Student: The target is phosphocarrier protein HPr from a Planctomycetota bacterium: MELRRTVHVVNEQGLHARPCHAVVAMALEYLAELSVCHGEYQVNGKSILSLMTLNAPQGTELLLVASGADAAQLLDVLEDLFRAGFAIGES

The starting nanobody, numbered sequentially like the target, is: EVQLQESGGGLVQAGGSLRLSCAASGSISSLNRMGWYRQAPGKQREVVAVIYSGGKTMYVDSVKGRFTISRDNAKNTVYLQMNSLKPEDTAVYYCNVRSESDYSESEWGKGTLVTVSS

Modelled complex:
């Protein structure tokens, strides 16, 4: 079953290398497949290079698409990461 | 529907500690995520800490090392241990929960006031 979650890029610098690394590092802790979509453009959410091709500036709306046993848990974590502008993390 | 009850707020001196509790009741399904948020006067509500069903925790940078979130799944209760409190931690603290269902917005409690004096 595919699950979907809309997120926004709220940090000033946009989805640059450090946020992309944060997304991938978090996503790799989960079994679910992850795609990140900007309109019709879809990239692998577990690949830093692929995520960087989005070049999403502040204000961009992205669609997270996950499938797998832990997809809901992955999407909840990623939504929190985006909402906090990547200023949240494990202690 | 889920009802939330926060408790544990109060007035404390800088450097002190408080422990917040939030009990979830009502029509409770599997809770994927429980979290604490805060809102200071004139500011937007911000995330403080979250805990997920698998035990993962995340903290906003300003509270790392000082605050600890935990949950008791048997009681559907989330806790926030706040140590080394600073005046800038003064806010109304709200808990929020999210079930595994496709719920776009979870229920919010009424909040508990934490005041940290210098």
């Amino acid at each position: 079953m595919e699950l979907r979650r809309t997120v926004h890029v709220v940090n000033e610098q946009g989805l640059h290398a450090r946020p992309c690394h944060a997304v991938v590092a978090m996503a790799l802790e989960y079994l679910a497949e992850l795609s990140v979509c900007h309109g019709e453009y879809q990239v692998n959410g577990k690949s830093i290079l692929s995520l960087m091709t989005l070049n999403a500036p502040q204000g961009t709306e992205l669609l997270l698409v996950a499938s797998g046993a832990d997809a809901a848990q992955l999407l909840d974590v990623l939504e929190d990461l985006f909402r906090a502008g990547f200023a949240i993390g494990e202690s | 529907e889920v009802q939330l009850q926060e408790s544990g707020g109060g007035l404390v001196q800088a450097g002190g500690s408080l422990r917040l509790s939030c009990a979830a009741s009502g029509s409770i399904s599997s809770l994927n995520r429980m979290g604490w948020y805060r809102q200071a006067p004139g500011k937007q509500r911000e995330v403080v800490a979250v805990i997920y069903s698998g035990g993962k925790t995340m903290y906003v940078d300003s509270v790392k090392g000082r605050f600890t979130i935990s949950r008791d799944n048997a009681k559907n209760t989330v806790y926030l241990q706040m140590n080394s409190l600073k005046p800038e931690d003064t806010a109304v603290y709200y808990c929020n929960v999210r079930s595994e269902s496709d719920y776009s917005e979870s229920e919010w409690g009424k909040g508990t006031l934490v005041t940290v004096s210098s």

Tutor: Every structure here is a prediction, and every binding outcome is inferred from those structures, with nothing measured.

Student: The first mutant is K56V/M58S, in the binder's CDR2. K56 forms salt bridges with the target's E29 and E90 and lies against M26, Y30 and V77. M58 rests on the target's V77, I88 and G89. What happens?

Tutor: Computed binding goes down sharply, so the starting design remains the current lead. The binder docks differently, with V56 grazing the target's A69 and Q73, and S58 against L31 and D70. These short side chains probably cannot replace the charge and nonpolar surface that hold the original pose.

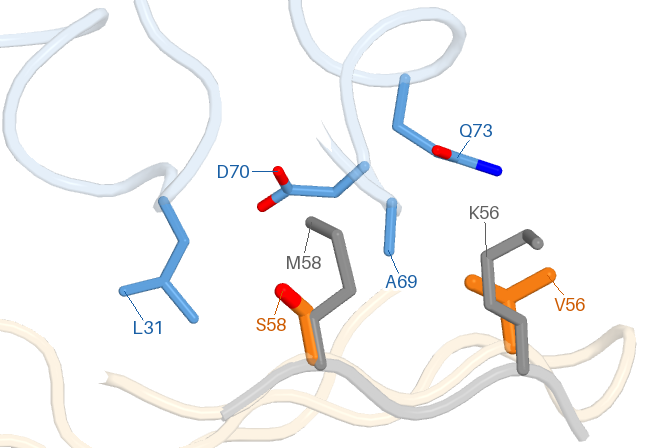
K56V/M58S near the target's L31, A69, D70 and Q73, with the old binder overlaid on the new pose, old side chains gray, new ones orange and target residues blue. Throughout, dashed lines are the polar contacts of just the one model drawn; the text counts only contacts that most of the models share.

Student: What about T57I/Y103P? T57 in CDR2 just brushes the target's G89 and E90, and Y103 in CDR3 has no lasting contact.

Tutor: Computed binding goes up, and this becomes the current lead. I57 keeps the same light touch, P103 meets the target's R5, and the binder's K56 settles against E90. Proline may steady CDR3, though neither substitution can be credited alone.

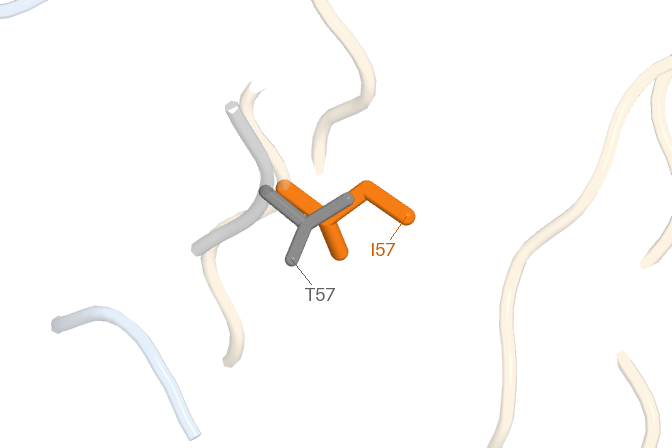
T57I, with no target residue close enough to draw.

Student: With those carried forward, how does Y52W/K56L fare? Y52 in CDR2 lies against the target's D76 and V77 and hydrogen-bonds to D80, while K56 pairs with E29 and E90.

Tutor: There is a large drop in computed binding, and no reliable pose emerges. Leucine cannot form salt bridges, and tryptophan lacks tyrosine's hydroxyl, so either could be responsible.

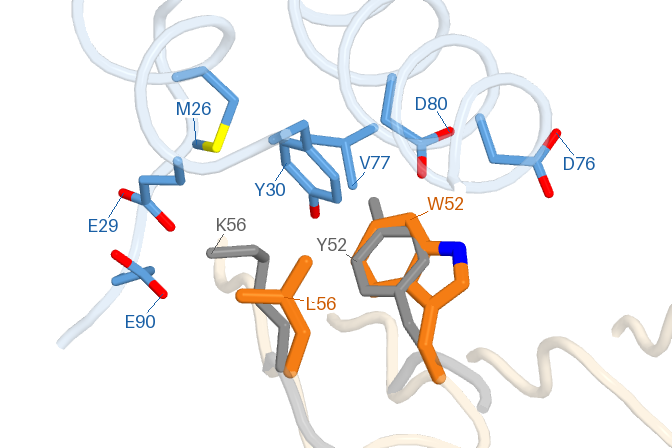
Y52W/K56L overlaid on the earlier pose, near the target's E29, D76, V77, D80 and E90.

Student: And V50P/R98N? V50 in CDR2 skims the target's D80. R98 in CDR3 forms salt bridges with the target's D76 and E79, close to the like charges of R5 and R83.

Tutor: Computed binding goes down. P50 contacts D80 and I88, N98 hydrogen-bonds to D76, and the binder's R33 picks up a salt bridge with E79. These may not make up for R98's charge pairing, or proline may strain the backbone.

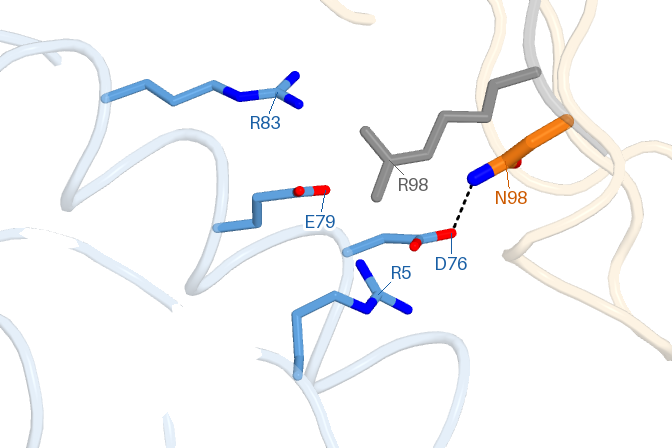
R98N near the target's R5, D76, E79 and R83.

Student: Next is N32V/I57V. N32 in CDR1 has no stable contact, and I57 lightly touches the target's G89 and E90.

Tutor: This lowers computed binding. V32 still has no steady partner and V57 touches the same residues, so the contacts don't explain the decline.

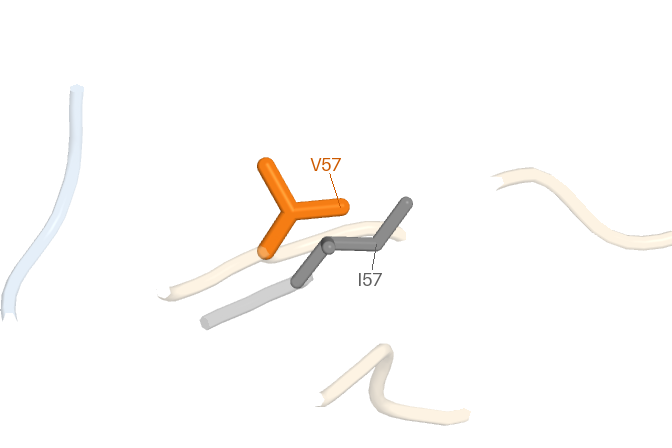
I57V, with no target residue within drawing range.

Student: How about Y52F/Y59V? Y52 hydrogen-bonds to the target's D80. Y59, also in CDR2, makes a backbone-to-backbone hydrogen bond with the target's G89 and rests on S91.

Tutor: Computed binding goes far down, and the binder cannot be placed with confidence. Phenylalanine keeps the ring but lacks the hydroxyl that could bond to D80. That is a plausible cause, although Y59V may contribute.

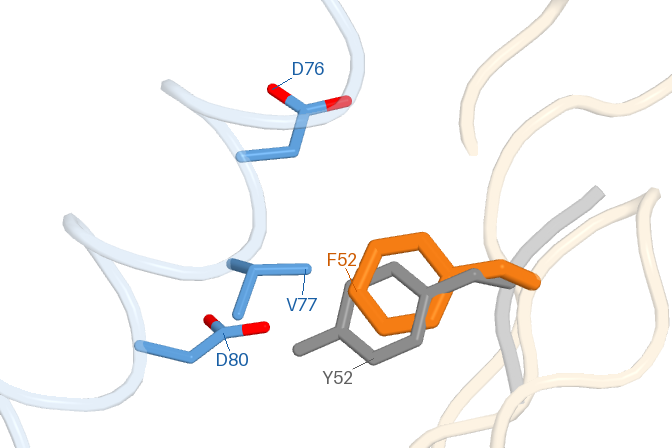
Y52F overlaid on the earlier pose, near the target's D76, V77 and D80.

Student: What does R33L/K56W do? R33 in CDR1 forms a salt bridge with the target's D80, near the like-charged R83, and K56 pairs with E29 and E90.

Tutor: It sends computed binding steeply down and leaves the pose uncertain. Both positive side chains become hydrophobic, probably leaving the target's acidic groups without partners.

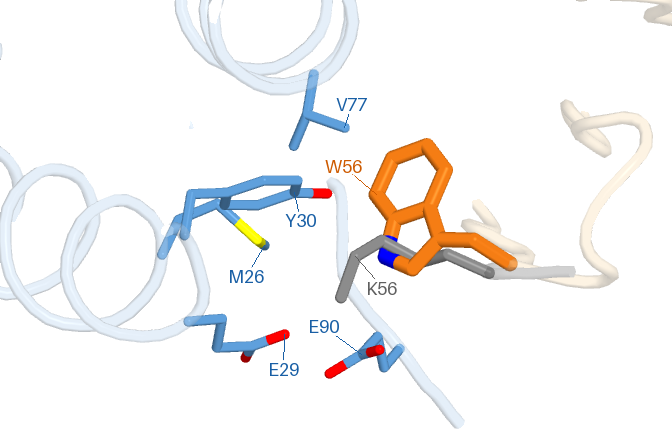
K56W overlaid on the earlier pose, near the target's M26, E29, Y30, V77 and E90.

Student: Take N32G/R98S. N32 has no steady partner, while R98 pairs with the target's D76 and E79.

Tutor: Computed binding goes down a long way. Neither G32 nor S98 keeps a lasting contact. Losing the arginine's salt bridges is the likely cost, and glycine may also loosen CDR1.

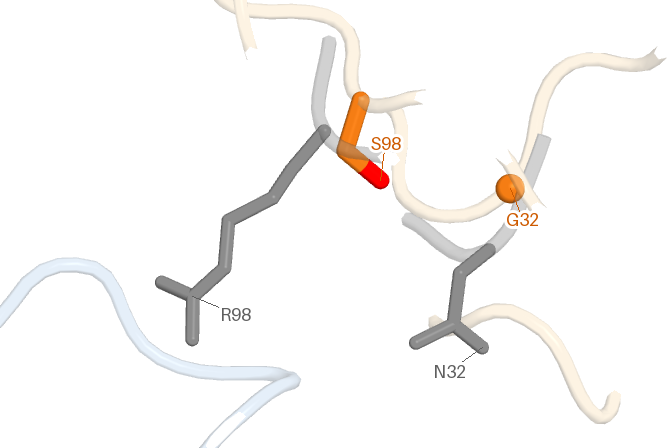
N32G/R98S with the old binder overlaid on the new pose and no target residue close enough to draw.

Student: What of I57S/Y59K? I57 brushes the target's G89 and E90, and Y59 bonds to the G89 backbone and touches S91.

Tutor: Down goes computed binding. S57 gains hydrogen bonds with S91, K59 keeps the tyrosine's contacts, and the binder's M58 reaches E90. However, the binder's K56 leaves V77 and its framework K64 leaves G89. Bonds to the target's last residue, which is probably mobile, may be worth less than that packing.

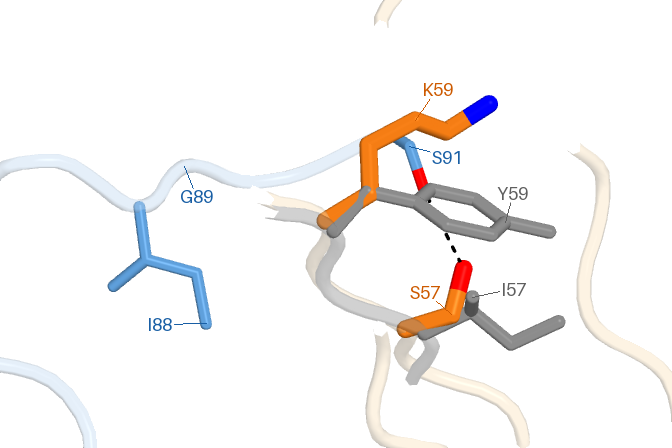
I57S/Y59K near the target's I88, G89 and S91.

Student: Then R33Y/P103V? R33 pairs with the target's D80, and P103 lies against its R5.

Tutor: The fall in computed binding is large, with no dependable pose. Tyrosine cannot supply a positive charge for D80, and valine may give up some loop rigidity.

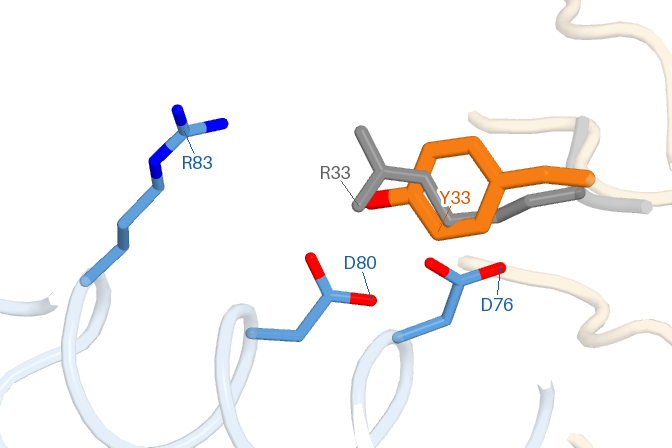
R33Y overlaid on the earlier pose, near the target's D76, D80 and R83.

Student: How does Y52E/M58N do? Y52 contacts the target's D76, V77 and D80, and M58 covers V77, I88 and G89.

Tutor: Computed binding goes down heavily, and the placement is unresolved. Glutamate would probably be repelled by D76 and D80, while asparagine is a poor match for nonpolar V77 and I88.

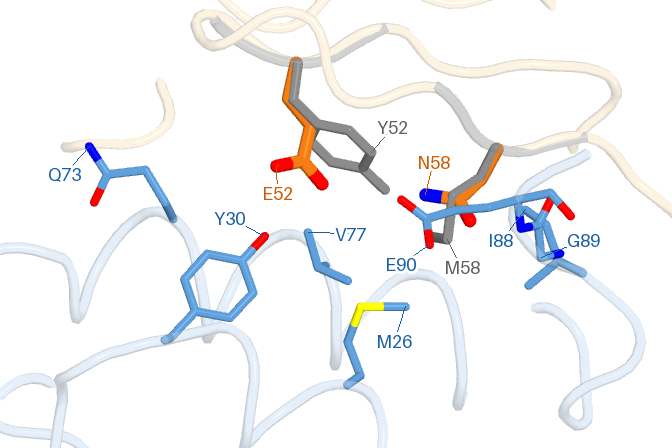
Y52E/M58N overlaid on the earlier pose, near the target's V77, I88, G89 and E90.

Student: Consider Y59R/R98Y. Y59 contacts the target's G89 and S91, and R98 bridges to D76 and E79.

Tutor: Computed binding drops steeply, without a trustworthy pose. The binder's net charge is unchanged, but an arginine at 59 is presumably too distant to serve D76 and E79.

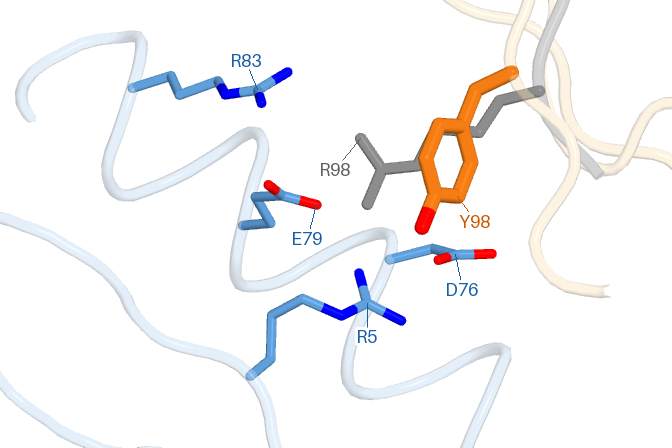
R98Y near the target's R5, D76, E79 and R83.

Student: And R33Q/Y52R? Both original residues engage the target's D80, R33 by a salt bridge and Y52 by a hydrogen bond.

Tutor: Computed binding goes down greatly, and no clear docking appears. Arginine at 52 might seem suited to the nearby aspartates, but it gives up the ring against V77, while glutamine removes the charge at 33.

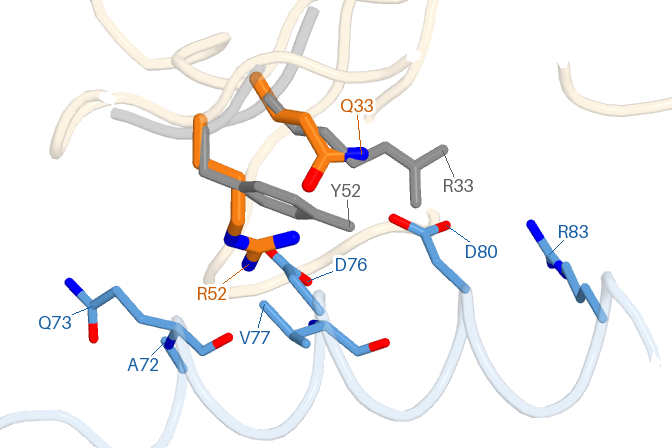
R33Q/Y52R overlaid on the earlier pose, near the target's D76, V77, D80 and R83.

Student: What if the pair is Y52R/P103E? Y52 sits against the target's D76 and V77, and P103 against R5.

Tutor: Again computed binding goes far down, with the pose in doubt. Even with R33 intact and a glutamate that could pair with R5, the combination is disfavored. This suggests that the shape of Y52 matters, though the lost proline could too.

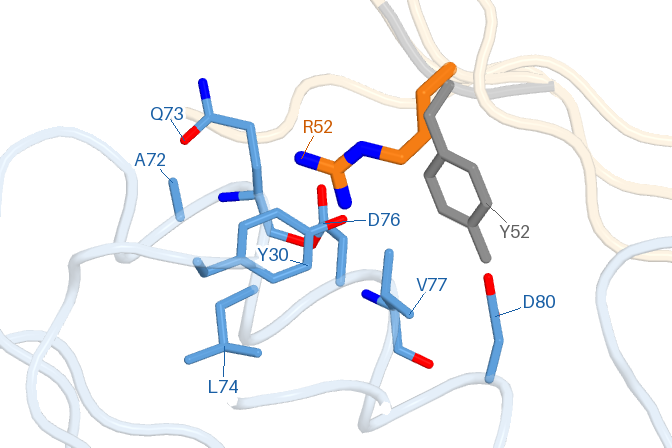
Y52R overlaid on the earlier pose, near the target's Y30, Q73, D76, V77 and D80.

Student: Now V50N/R98Y. V50 only grazes the target's D80, whereas R98 pairs with D76 and E79.

Tutor: A large loss of computed binding follows, and no pose is convincing. V50 offers little direct contact, so I suspect the missing arginine, although asparagine could disturb the binder's own packing.

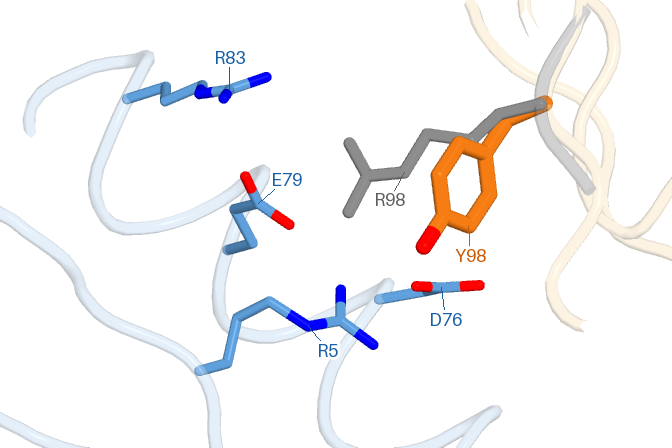
R98Y overlaid on the earlier pose, near the target's R5, D76, E79 and R83.

Student: What happens with R33S/R98Y? Between them, these arginines pair with the target's D76, E79 and D80.

Tutor: Computed binding goes down sharply, and the binder has no reliable placement. That acidic face of the target's helix loses both positive partners, which probably explains it.

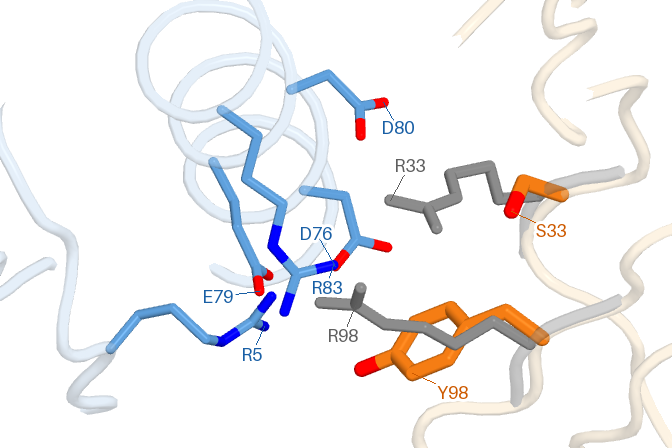
R33S/R98Y overlaid on the earlier pose, near the target's R5, D76, E79, D80 and R83.

Student: How about N32K/Y59D? N32 makes no lasting contact, and Y59 touches the target's G89 and S91.

Tutor: Computed binding goes down. K32 forms a salt bridge with D76, close to the target's positive R5. D59 keeps the G89 backbone bond, and both it and I57 hydrogen-bond to S91. But the binder's K56 loses its packing against E90, and its framework D61 loses a backbone bond with A87. Disturbing the grip on the target's tail may outweigh the new salt bridge.

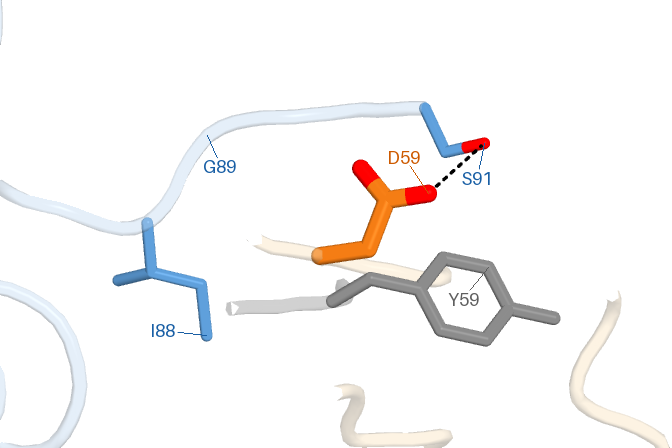
Y59D near the target's I88, G89 and S91.

Student: What about N32R/S104Y? Neither N32 nor S104, in CDR3, has a steady contact with the target.

Tutor: Computed binding goes up, making this the current lead. R32 lies along the target's A72, Q73 and D76 and forms a salt bridge with D76, despite R5 nearby. Y104 and P103 meet the target's L3, and P103's backbone hydrogen-bonds to R5. Both substitutions seem to widen the interface while sparing its anchors, though their shares cannot be separated.

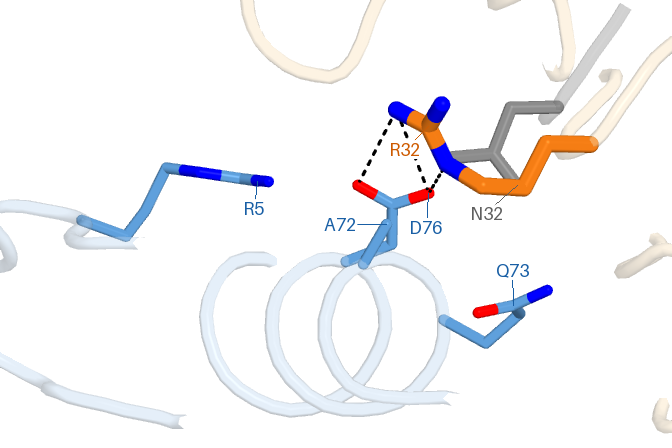
N32R near the target's R5, A72, Q73 and D76.

Student: Building on that, what does R32W/Y59P do? R32 contacts the target's A72, Q73 and D76, and Y59 bonds to the G89 backbone.

Tutor: Computed binding goes down by a wide margin. The pose shifts, leaving W32 against Q73 and P59 skimming A84 and A87. The binder's V47 moves from I88 to R83, and Y52 loses D76. Tryptophan has no charge and proline has no backbone NH to donate, which likely accounts for the lost salt bridge and G89 bond.

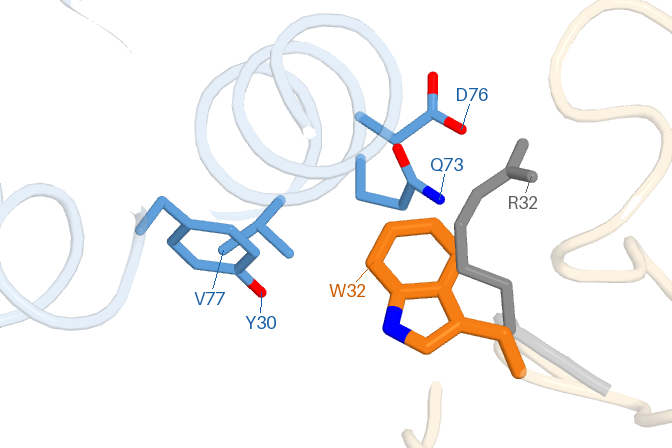
R32W near the target's Y30, Q73, D76 and V77, with the old binder overlaid on the new pose.

Student: Which design is best overall?

Tutor: The one carrying N32R/T57I/Y103P/S104Y. Its computed binding is far above the start's, and its interface is confidently predicted. Its sequence is: EVQLQESGGGLVQAGGSLRLSCAASGSISSLRRMGWYRQAPGKQREVVAVIYSGGKIMYVDSVKGRFTISRDNAKNTVYLQMNSLKPEDTAVYYCNVRSESDPYESEWGKGTLVTVSS

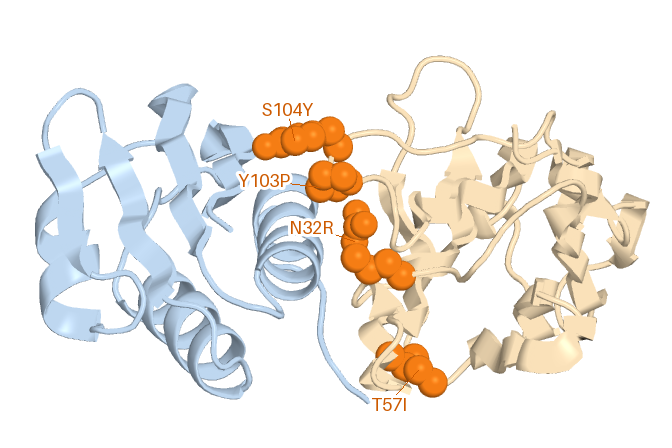
The final complex, with the target pale blue, the binder pale orange and side chains that differ from the start as orange spheres.

Student: So what does this target want from a binder?

Tutor: The predictions favor positive side chains facing its acidic ones: the binder's R32 at D76, R33 at D80, R98 at D76 and E79, and K56 between E29 and E90. They favor tyrosine at 52, with its ring against the target's D76 and V77 and its hydroxyl toward D80.

Along the target's tail, they favor nonpolar packing, with the binder's V47 and M58 against I88, and backbone hydrogen bonds from Y59 to G89 and D61 to A87. At the edge, the binder's P103 and Y104 cover the target's L3.

They disfavor removing those positive charges, replacing Y52, putting small polar residues at 58 or proline at 59, and trading established packing for bonds to the target's S91. Because the substitutions all come in pairs, each single-position preference remains an inference.